# Side-chain substitutions in a minibinder against a GST-domain protein

The target is a glutathione S-transferase N-terminal domain-containing protein from a Deltaproteobacteria bacterium. Its site combines arginines (R116, R117, R169), nonpolar residues (L115, F170, L173) and acidic residues (D174, E176) with a loop bearing W7 and N8.

Target sequence: MITLYAWNTPNGRKPLILLEELGAPYTLRPVPLDGAQKTPEFLKLNPNGKIPALVDSDGGEPIVVFESGAILQHLAERFGAFLPTSGQARASTLAWLHFQMSAVGPMAGQLGQFLRRHADDAVGIAHFREEVDRVYGVLNTRLGEAPYLGGDEVSIADFATWPWVDGRRFIQLDLERFPNVSDWFNRLGERPALRRAMDIKFTGV

The 78-residue binder meets the target mainly through helices 2 and 3 and an acidic tail.

Starting binder: MFFLADMDKEDAQYFFRNFEWNLRQFLKKKKRDGDDKVSLKALAKFVKEFLEEFEEYFRNRAGDDDDDSDDDDDDSDF

Predicted structure:
Amino acid sequence: MITLYAWNTPNGRKPLILLEELGAPYTLRPVPLDGAQKTPEFLKLNPNGKIPALVDSDGGEPIVVFESGAILQHLAERFGAFLPTSGQARASTLAWLHFQMSAVGPMAGQLGQFLRRHADDAVGIAHFREEVDRVYGVLNTRLGEAPYLGGDEVSIADFATWPWVDGRRFIQLDLERFPNVSDWFNRLGERPALRRAMDIKFTGV
Amino acid sequence: MFFLADMDKEDAQYFFRNFEWNLRQFLKKKKRDGDDKVSLKALAKFVKEFLEEFEEYFRNRAGDDDDDSDDDDDDSDF
Repeated sequence: MITLYAWNTPNGRKPLILLEELGAPYTLRPVPLDGAQKTPEFLKLNPNGKIPALVDSDGGEPIVVFESGAILQHLAERFGAFLPTSGQARASTLAWLHFQMSAVGPMAGQLGQFLRRHADDAVGIAHFREEVDRVYGVLNTRLGEAPYLGGDEVSIADFATWPWVDGRRFIQLDLERFPNVSDWFNRLGERPALRRAMDIKFTGV
Repeated sequence: MFFLADMDKEDAQYFFRNFEWNLRQFLKKKKRDGDDKVSLKALAKFVKEFLEEFEEYFRNRAGDDDDDSDDDDDDSDF
């Protein structure tokens, strides 16, 4: 049994997309960002107090995973799909997964925070805008070289990154500046399983 | 498609700045596509979709927001 603890955020959508793409059975446990993620019970799943978190109870001791990238890797290995098993294809998929975790998410997230809560900090906004532009430019160059971030096949690197392009309006990112990202975004958005995942409604308290 | 009523001053200012920027991009795209005019229907569709997306955004953050992290897996919304 797979139980996913998540909410409607870009990071919460990553494992939903993968679970739908896998066709794997799972239970969604909504965790609203109103303090529920900071309870002692949730901190046992993720000591950083953040969603998503996952519990895999199939066979023996439960496996608890937090960090969206680690959840994606766990599921891909568990079900044998969307992460190549060896060679350059695996190395590239993991590199682009970690690029999402270390650069795309953090820089876009910080820009969004500054635009929302520090709108008068022109120096901070310019700094994070420059990094966001650079990072999405790196994605754009890669997607001119290969049809997917990991290479010739869609992978967990794509599922980790796609929600962070979907949220582009909240950081005032003009996707026409990144035509290869735009093409990739639209192609993945037509996948039935991805559409199902993005249509899932969360019910909170 | 209306917002929930829990929008403070900063959120309202962010909404209007964000709406203005995205509206300008929509209009620039129409002009680049060779359209000198935007139909009322196309404009209404853009506005409806933007409001629905932004209403969902604020609904998902409704509550006590002592959370200040934007670099994590659950609070890294924009």

All structures and binding effects here are computed estimates that only experiments could confirm. Each variant is compared with the baseline, the best design so far. Substitutions are always in the binder.

## 1. E10D, D70E, F78Q

E10 forms a salt bridge with target R117, D70 has no steady partner, and F78 lies against a nonpolar target patch including W164 and F170. The modelled interaction is essentially unchanged. In a shifted pose, D10 loses the bridge and Q78 leaves the patch, suggesting that neither contact is essential.

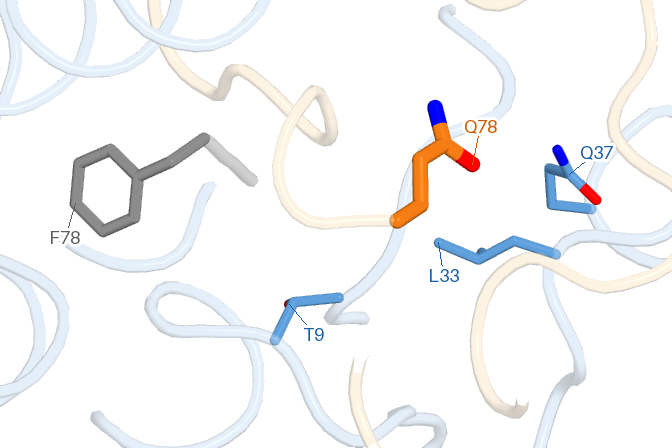
F78Q near target T9, L33 and Q37, with the old binder overlaid on the new pose (old side chain gray, new orange, target blue). These views use one predicted model apiece and draw its polar contacts as dashes; only those that persist from model to model count as bonds in the text.

## 2. Y57F, D73G, D74A

Y57 hydrogen-bonds to target R116 and rests against it and F170, while tail residues D73 and D74 lie by target K50. Predicted binding holds level. The pose moves and binder K28 pairs with target D174. F57 keeps both packing partners, so the ring may matter more than the hydroxyl.

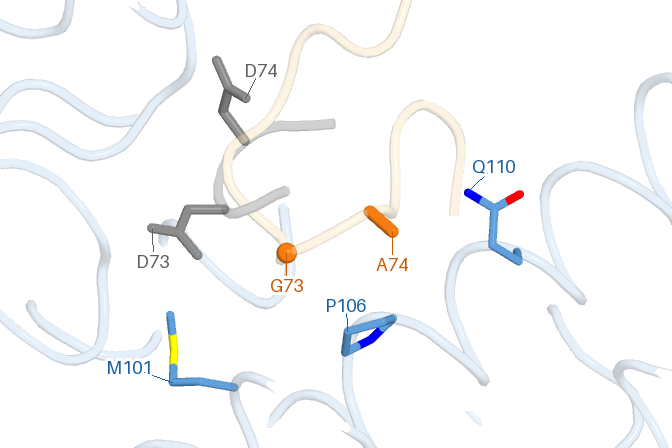
D74A and D73G, overlaid on the new pose, near target M101, P106 and Q110.

## 3. R17L, D73I, D77G

R17 hydrogen-bonds to the target's L115 backbone, D73 grazes target K50, and D77 rests on target T9 and P10. This variant is a poorer predicted binder. The pose shifts and the new residues make little contact, although binder K28 again reaches target D174. The contacts single out no cause.

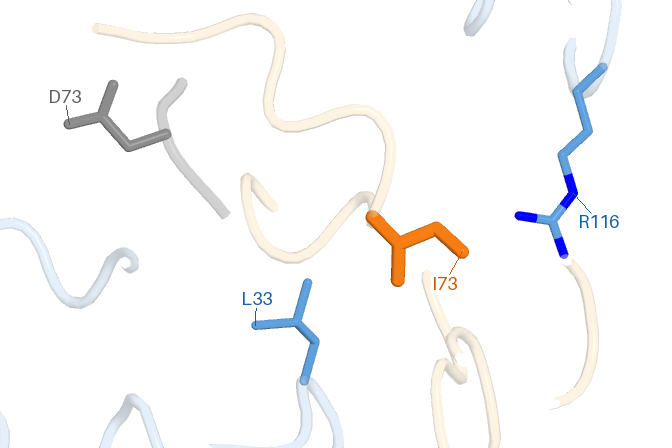
D73I, overlaid on the new pose, near target L33 and R116.

## 4. N22E, K28R, N60A

In helix 2, N22 hydrogen-bonds to the target's R169 backbone and K28 has no steady partner; N60, in helix 3, meets target W7 and N8. The modelled interaction gets stronger, and this variant becomes the baseline. R28 forms a salt bridge with target D174, E22 lies against target R169, and A60 keeps its backbone hydrogen bond to target W7. Better charge matching along helix 2 plausibly helps, though no substitution is isolated.

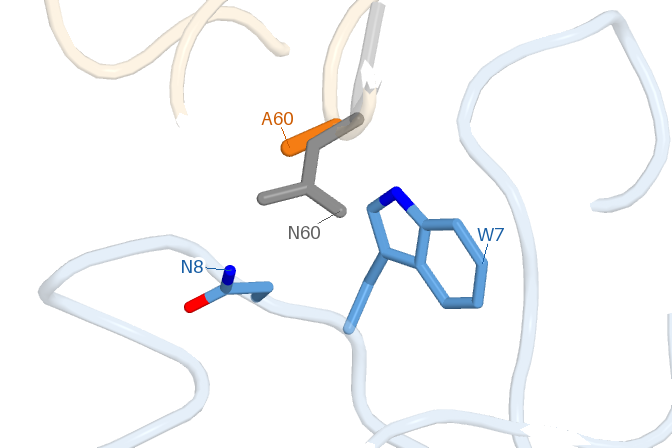
N60A beside target W7 and N8.

## 5. D11Q, R61S, D73E

D11 forms salt bridges with target R116 and R117, R61 sits against the like-charged target R116, and D73 brushes target K50. The modelled interaction gets far weaker, and no reliable pose emerges. Neutralizing D11 may be responsible, since glutamine cannot balance the arginines' charge.

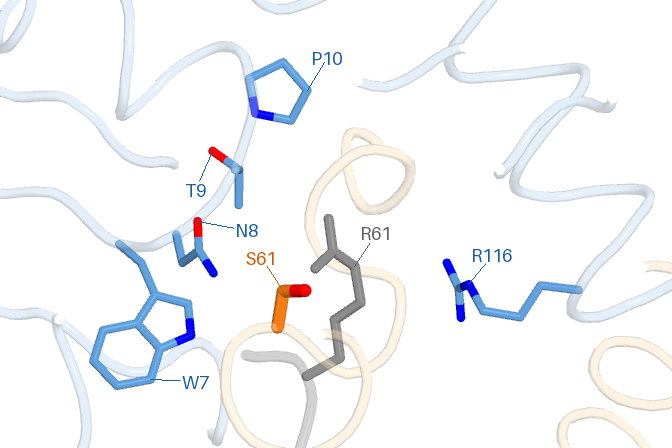
R61S with target W7, N8, T9, P10 and R116.

## 6. Y14K, E53K, D74Q

Y14 lies against target L115 and R116 and hydrogen-bonds to the target's F170 backbone. E53 pairs with target R169, and D74 grazes target K50. The result is a much poorer predicted binder that cannot be placed reliably. Both lysines probably face repulsion from target arginines, and the tyrosine ring is lost.

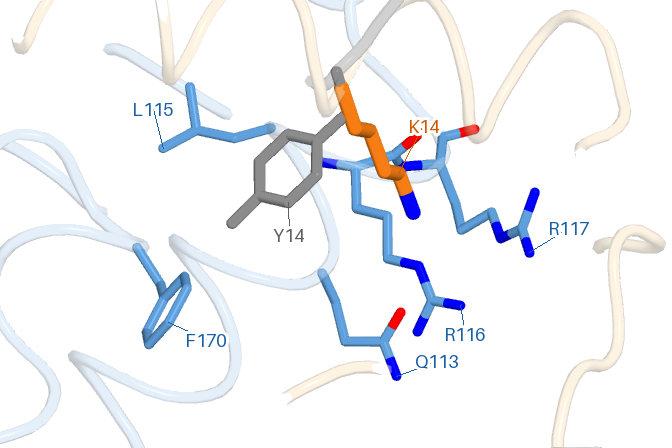
Y14K, overlaid on the earlier pose, near target L115, R116, R117 and F170.

## 7. D11E, N18D, W21K

Along helix 2, D11 pairs with target R116 and R117, N18 skims target R169, F170 and Q172, and W21 covers target Q172, L173 and D174. Predicted binding weakens sharply. Without a dependable pose the cause is uncertain, but a flexible lysine seems a poor replacement for tryptophan's broad ring.

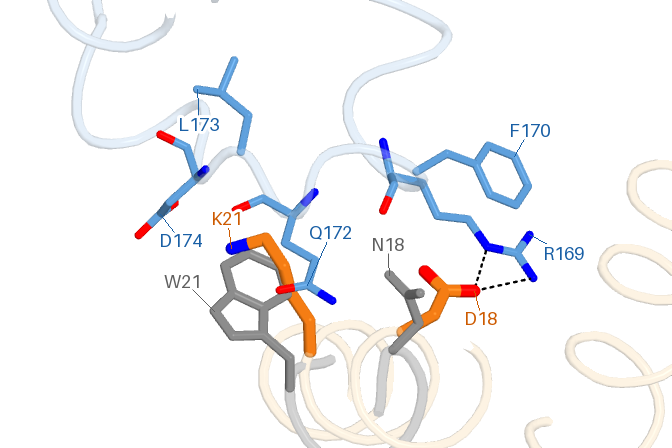
W21K and N18D with target R169, F170 and Q172 to D174.

## 8. Y57K, A60S, R61M

Around the end of helix 3, Y57 rests on target F170, A60 meets target W7 and N8, and R61 adjoins target R116. The modelled interaction becomes much weaker. Yet in the shifted pose K57 pairs with target D166, S60 hydrogen-bonds to target N8, and M61 meets target F170. These gains do not explain the result; losing the aromatic ring may outweigh them.

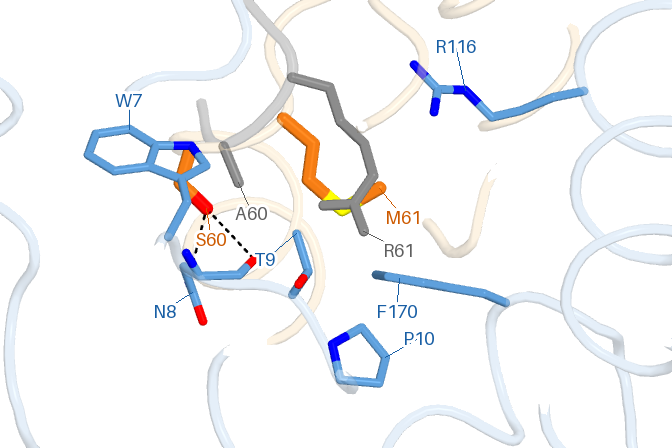
A60S and R61M near target W7, N8, R116 and F170.

## 9. W21T, Q25K, D75F

W21 spans target Q172 to D174, Q25 brushes target D174, and D75 lies on target L33. Together the substitutions give a poorer predicted binder. The pose changes, with K25 against target D174 and F75 against target P10, W164 and F170. The small T21 only grazes target Q172, so reduced coverage there is a likely cost.

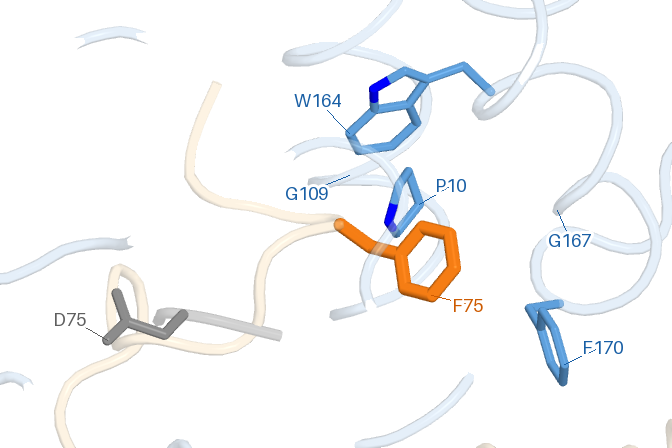
D75F, overlaid on the new pose, near target P10, W164 and F170.

## 10. M7L, Q25L, D77W

M7 has no steady partner, Q25 lightly touches target D174, and D77 hydrogen-bonds to target T9 and N11. This is a better predicted binder and the new baseline. L25 settles against target D174 and binder F54 against target R169, although binder W21 retains only target Q172. L7 stays free and W77 makes only faint contact, so the gain may come from helix packing.

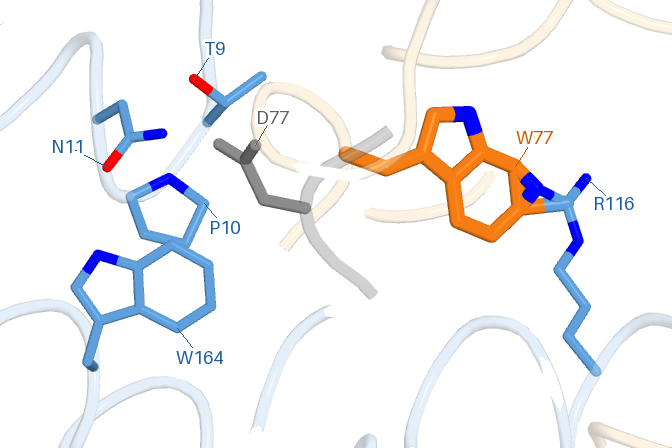
D77W with target T9, P10, N11, R116 and W164.

## 11. D11E, E53D, F58M

D11 pairs with target R116 and R117, E53 pairs with target R169 while touching F170, and F58 grazes target R116. The modelled interaction gets weaker. Of their target partners, E11 keeps only R117 and D53 only R169, while M58 has none. The pose shifts and binder E22 and L25 lose their contacts, suggesting that side-chain length matters even when charge is conserved.

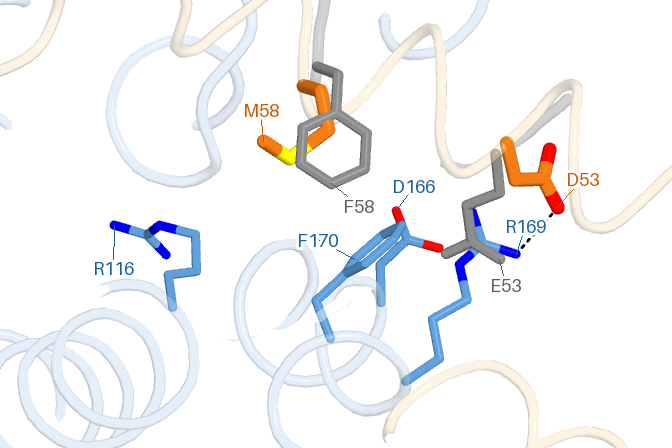
E53D and F58M with target R116, D166, R169 and F170.

## 12. W21F, E53D, R61A

W21 touches target Q172, E53 meets target R169 and F170, and R61 lies near target R116. Predicted binding is about the same. F21 covers target Q172 to D174 and A61 removes a like charge, but D53 leaves target F170, and binder E22 and F54 lose target R169. Gains and losses may cancel.

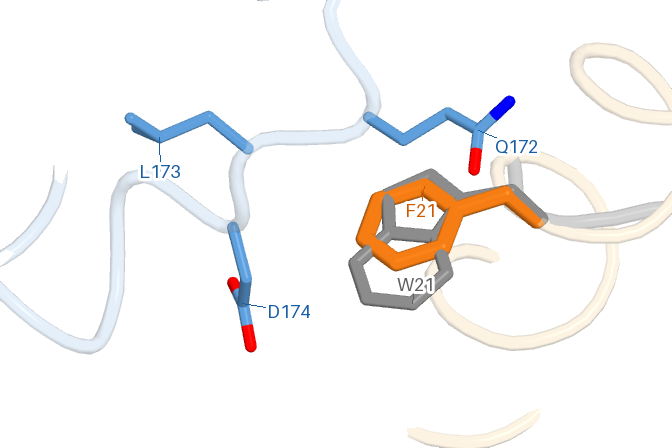
W21F beside target Q172, L173 and D174.

## 13. D8Y, R59W, A60N

Loop residue D8 forms a salt bridge with target R117, R59 is free, and A60's backbone hydrogen-bonds to target W7. A far poorer predicted binder results. N60 keeps the backbone bond in a shifted pose, but neither new aromatic residue finds a steady partner. Losing the D8 bridge is a plausible cause.

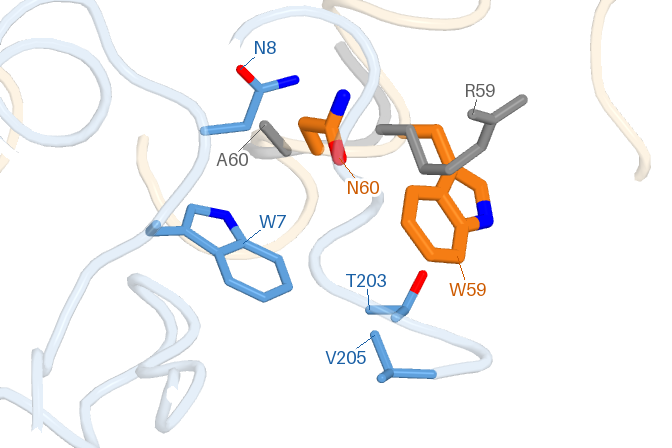
A60N and R59W with target W7, N8, T203 and V205.

## 14. D36E, D72S, W77Y

Among these loop residues, D36 is free, D72 skims target K50, and W77 brushes target T9 and P10. The modelled interaction scarcely changes in strength. The pose shifts and Y77 has no steady contact, consistent with these positions contributing little.

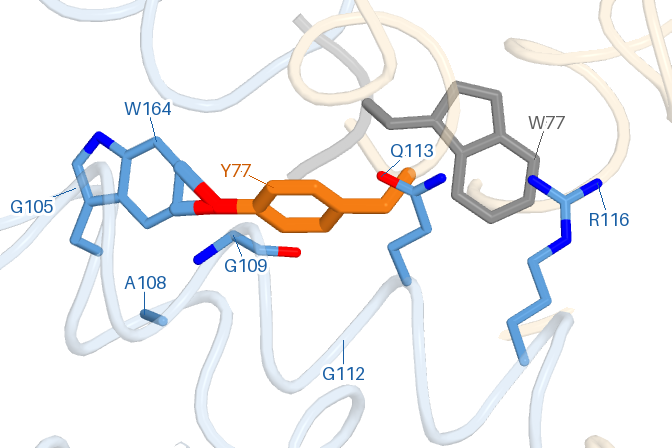
W77Y near target A108, Q113, R116 and W164.

## 15. N18S, W21F, F50V

N18 hydrogen-bonds to target Q172, W21 rests on that same residue, and F50 has no steady partner. The modelled interaction strengthens, making this the baseline. In an adjusted pose, F21 covers target Q172 to D174, while S18 and V50 graze target R169. Variant 12 gains the same coverage without improving, so any benefit of F21 probably depends on the accompanying residues.

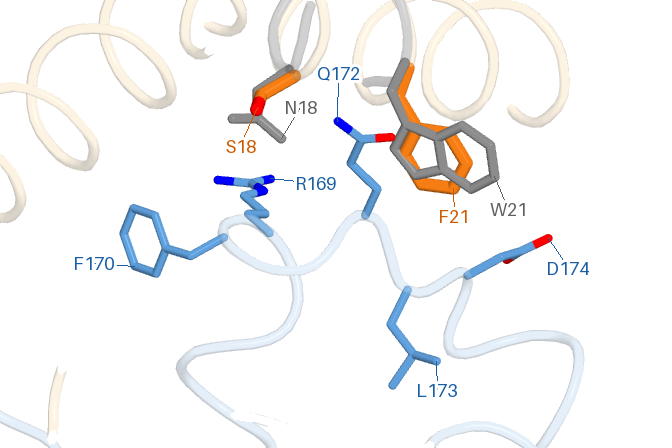
W21F and N18S with target R169, F170 and Q172 to D174.

## 16. E10Q, K29R, E52R

E10 pairs with target R117, while K29 and E52 lack steady partners. Predicted binding stays comparable. As the pose shifts, Q10 hydrogen-bonds to the target's R117 backbone and R29 meets target E176, perhaps offsetting the lost salt bridge. R52 remains free.

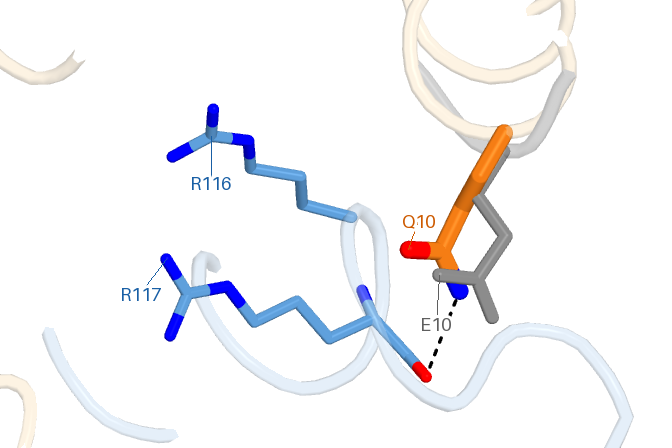
E10Q beside target R116 and R117.

## 17. R17N, D68E, D71N

R17 hydrogen-bonds to the target's L115 backbone, and tail residues D68 and D71 are free. There is little change in predicted binding. N17 only brushes target Q172 in the shifted pose, while binder E56 gains a hydrogen bond to target N8. The R17 bond appears dispensable.

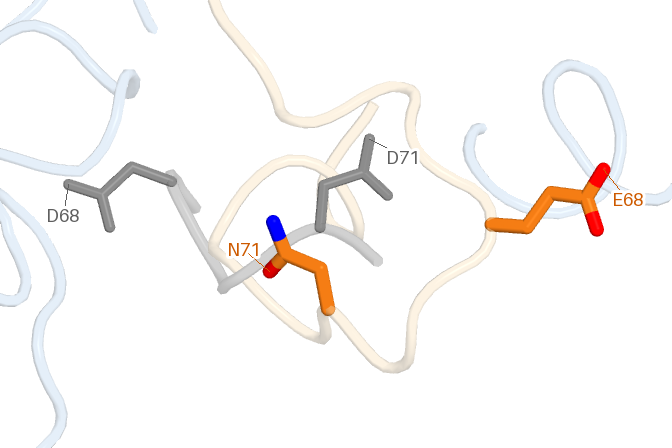
D71N and D68E, overlaid on the new pose, with no target residue close enough to draw.

## What the predictions favor

Variant 15 is the best overall and a far better predicted binder than the start. It carries M7L, N18S, W21F, N22E, Q25L, K28R, F50V, N60A and D77W.

Final binder: MFFLADLDKEDAQYFFRSFEFELRLFLRKKKRDGDDKVSLKALAKFVKEVLEEFEEYFRARAGDDDDDSDDDDDDSWF

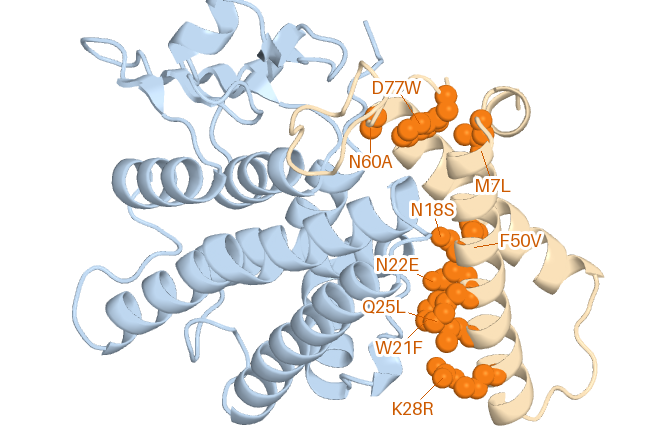
The final complex, with the target pale blue, the binder pale orange and substituted side chains as orange spheres.

Because substitutions come in groups, individual roles are inferred. The predictions favor matched charges: binder D8 and D11 facing target R117 and R116, binder E22 and E53 around target R169, and binder R28 and R32 by target D174 and E176.

They also favor aromatic and nonpolar packing, with binder Y14 on target L115 and R116, binder F21 and L25 along target Q172 to D174, and binder F54 and Y57 on target F170. Alanine suffices at binder position 60, which hydrogen-bonds through its backbone. Binder positions 10 and 17 tolerate some polar replacements, and the tail ends up without steady contacts.

The predictions argue against neutralizing binder D8 or D11, reversing the charge of E53, or replacing the rings at binder positions 14, 21 and 57 with lysine, or the one at 21 with a small polar side chain.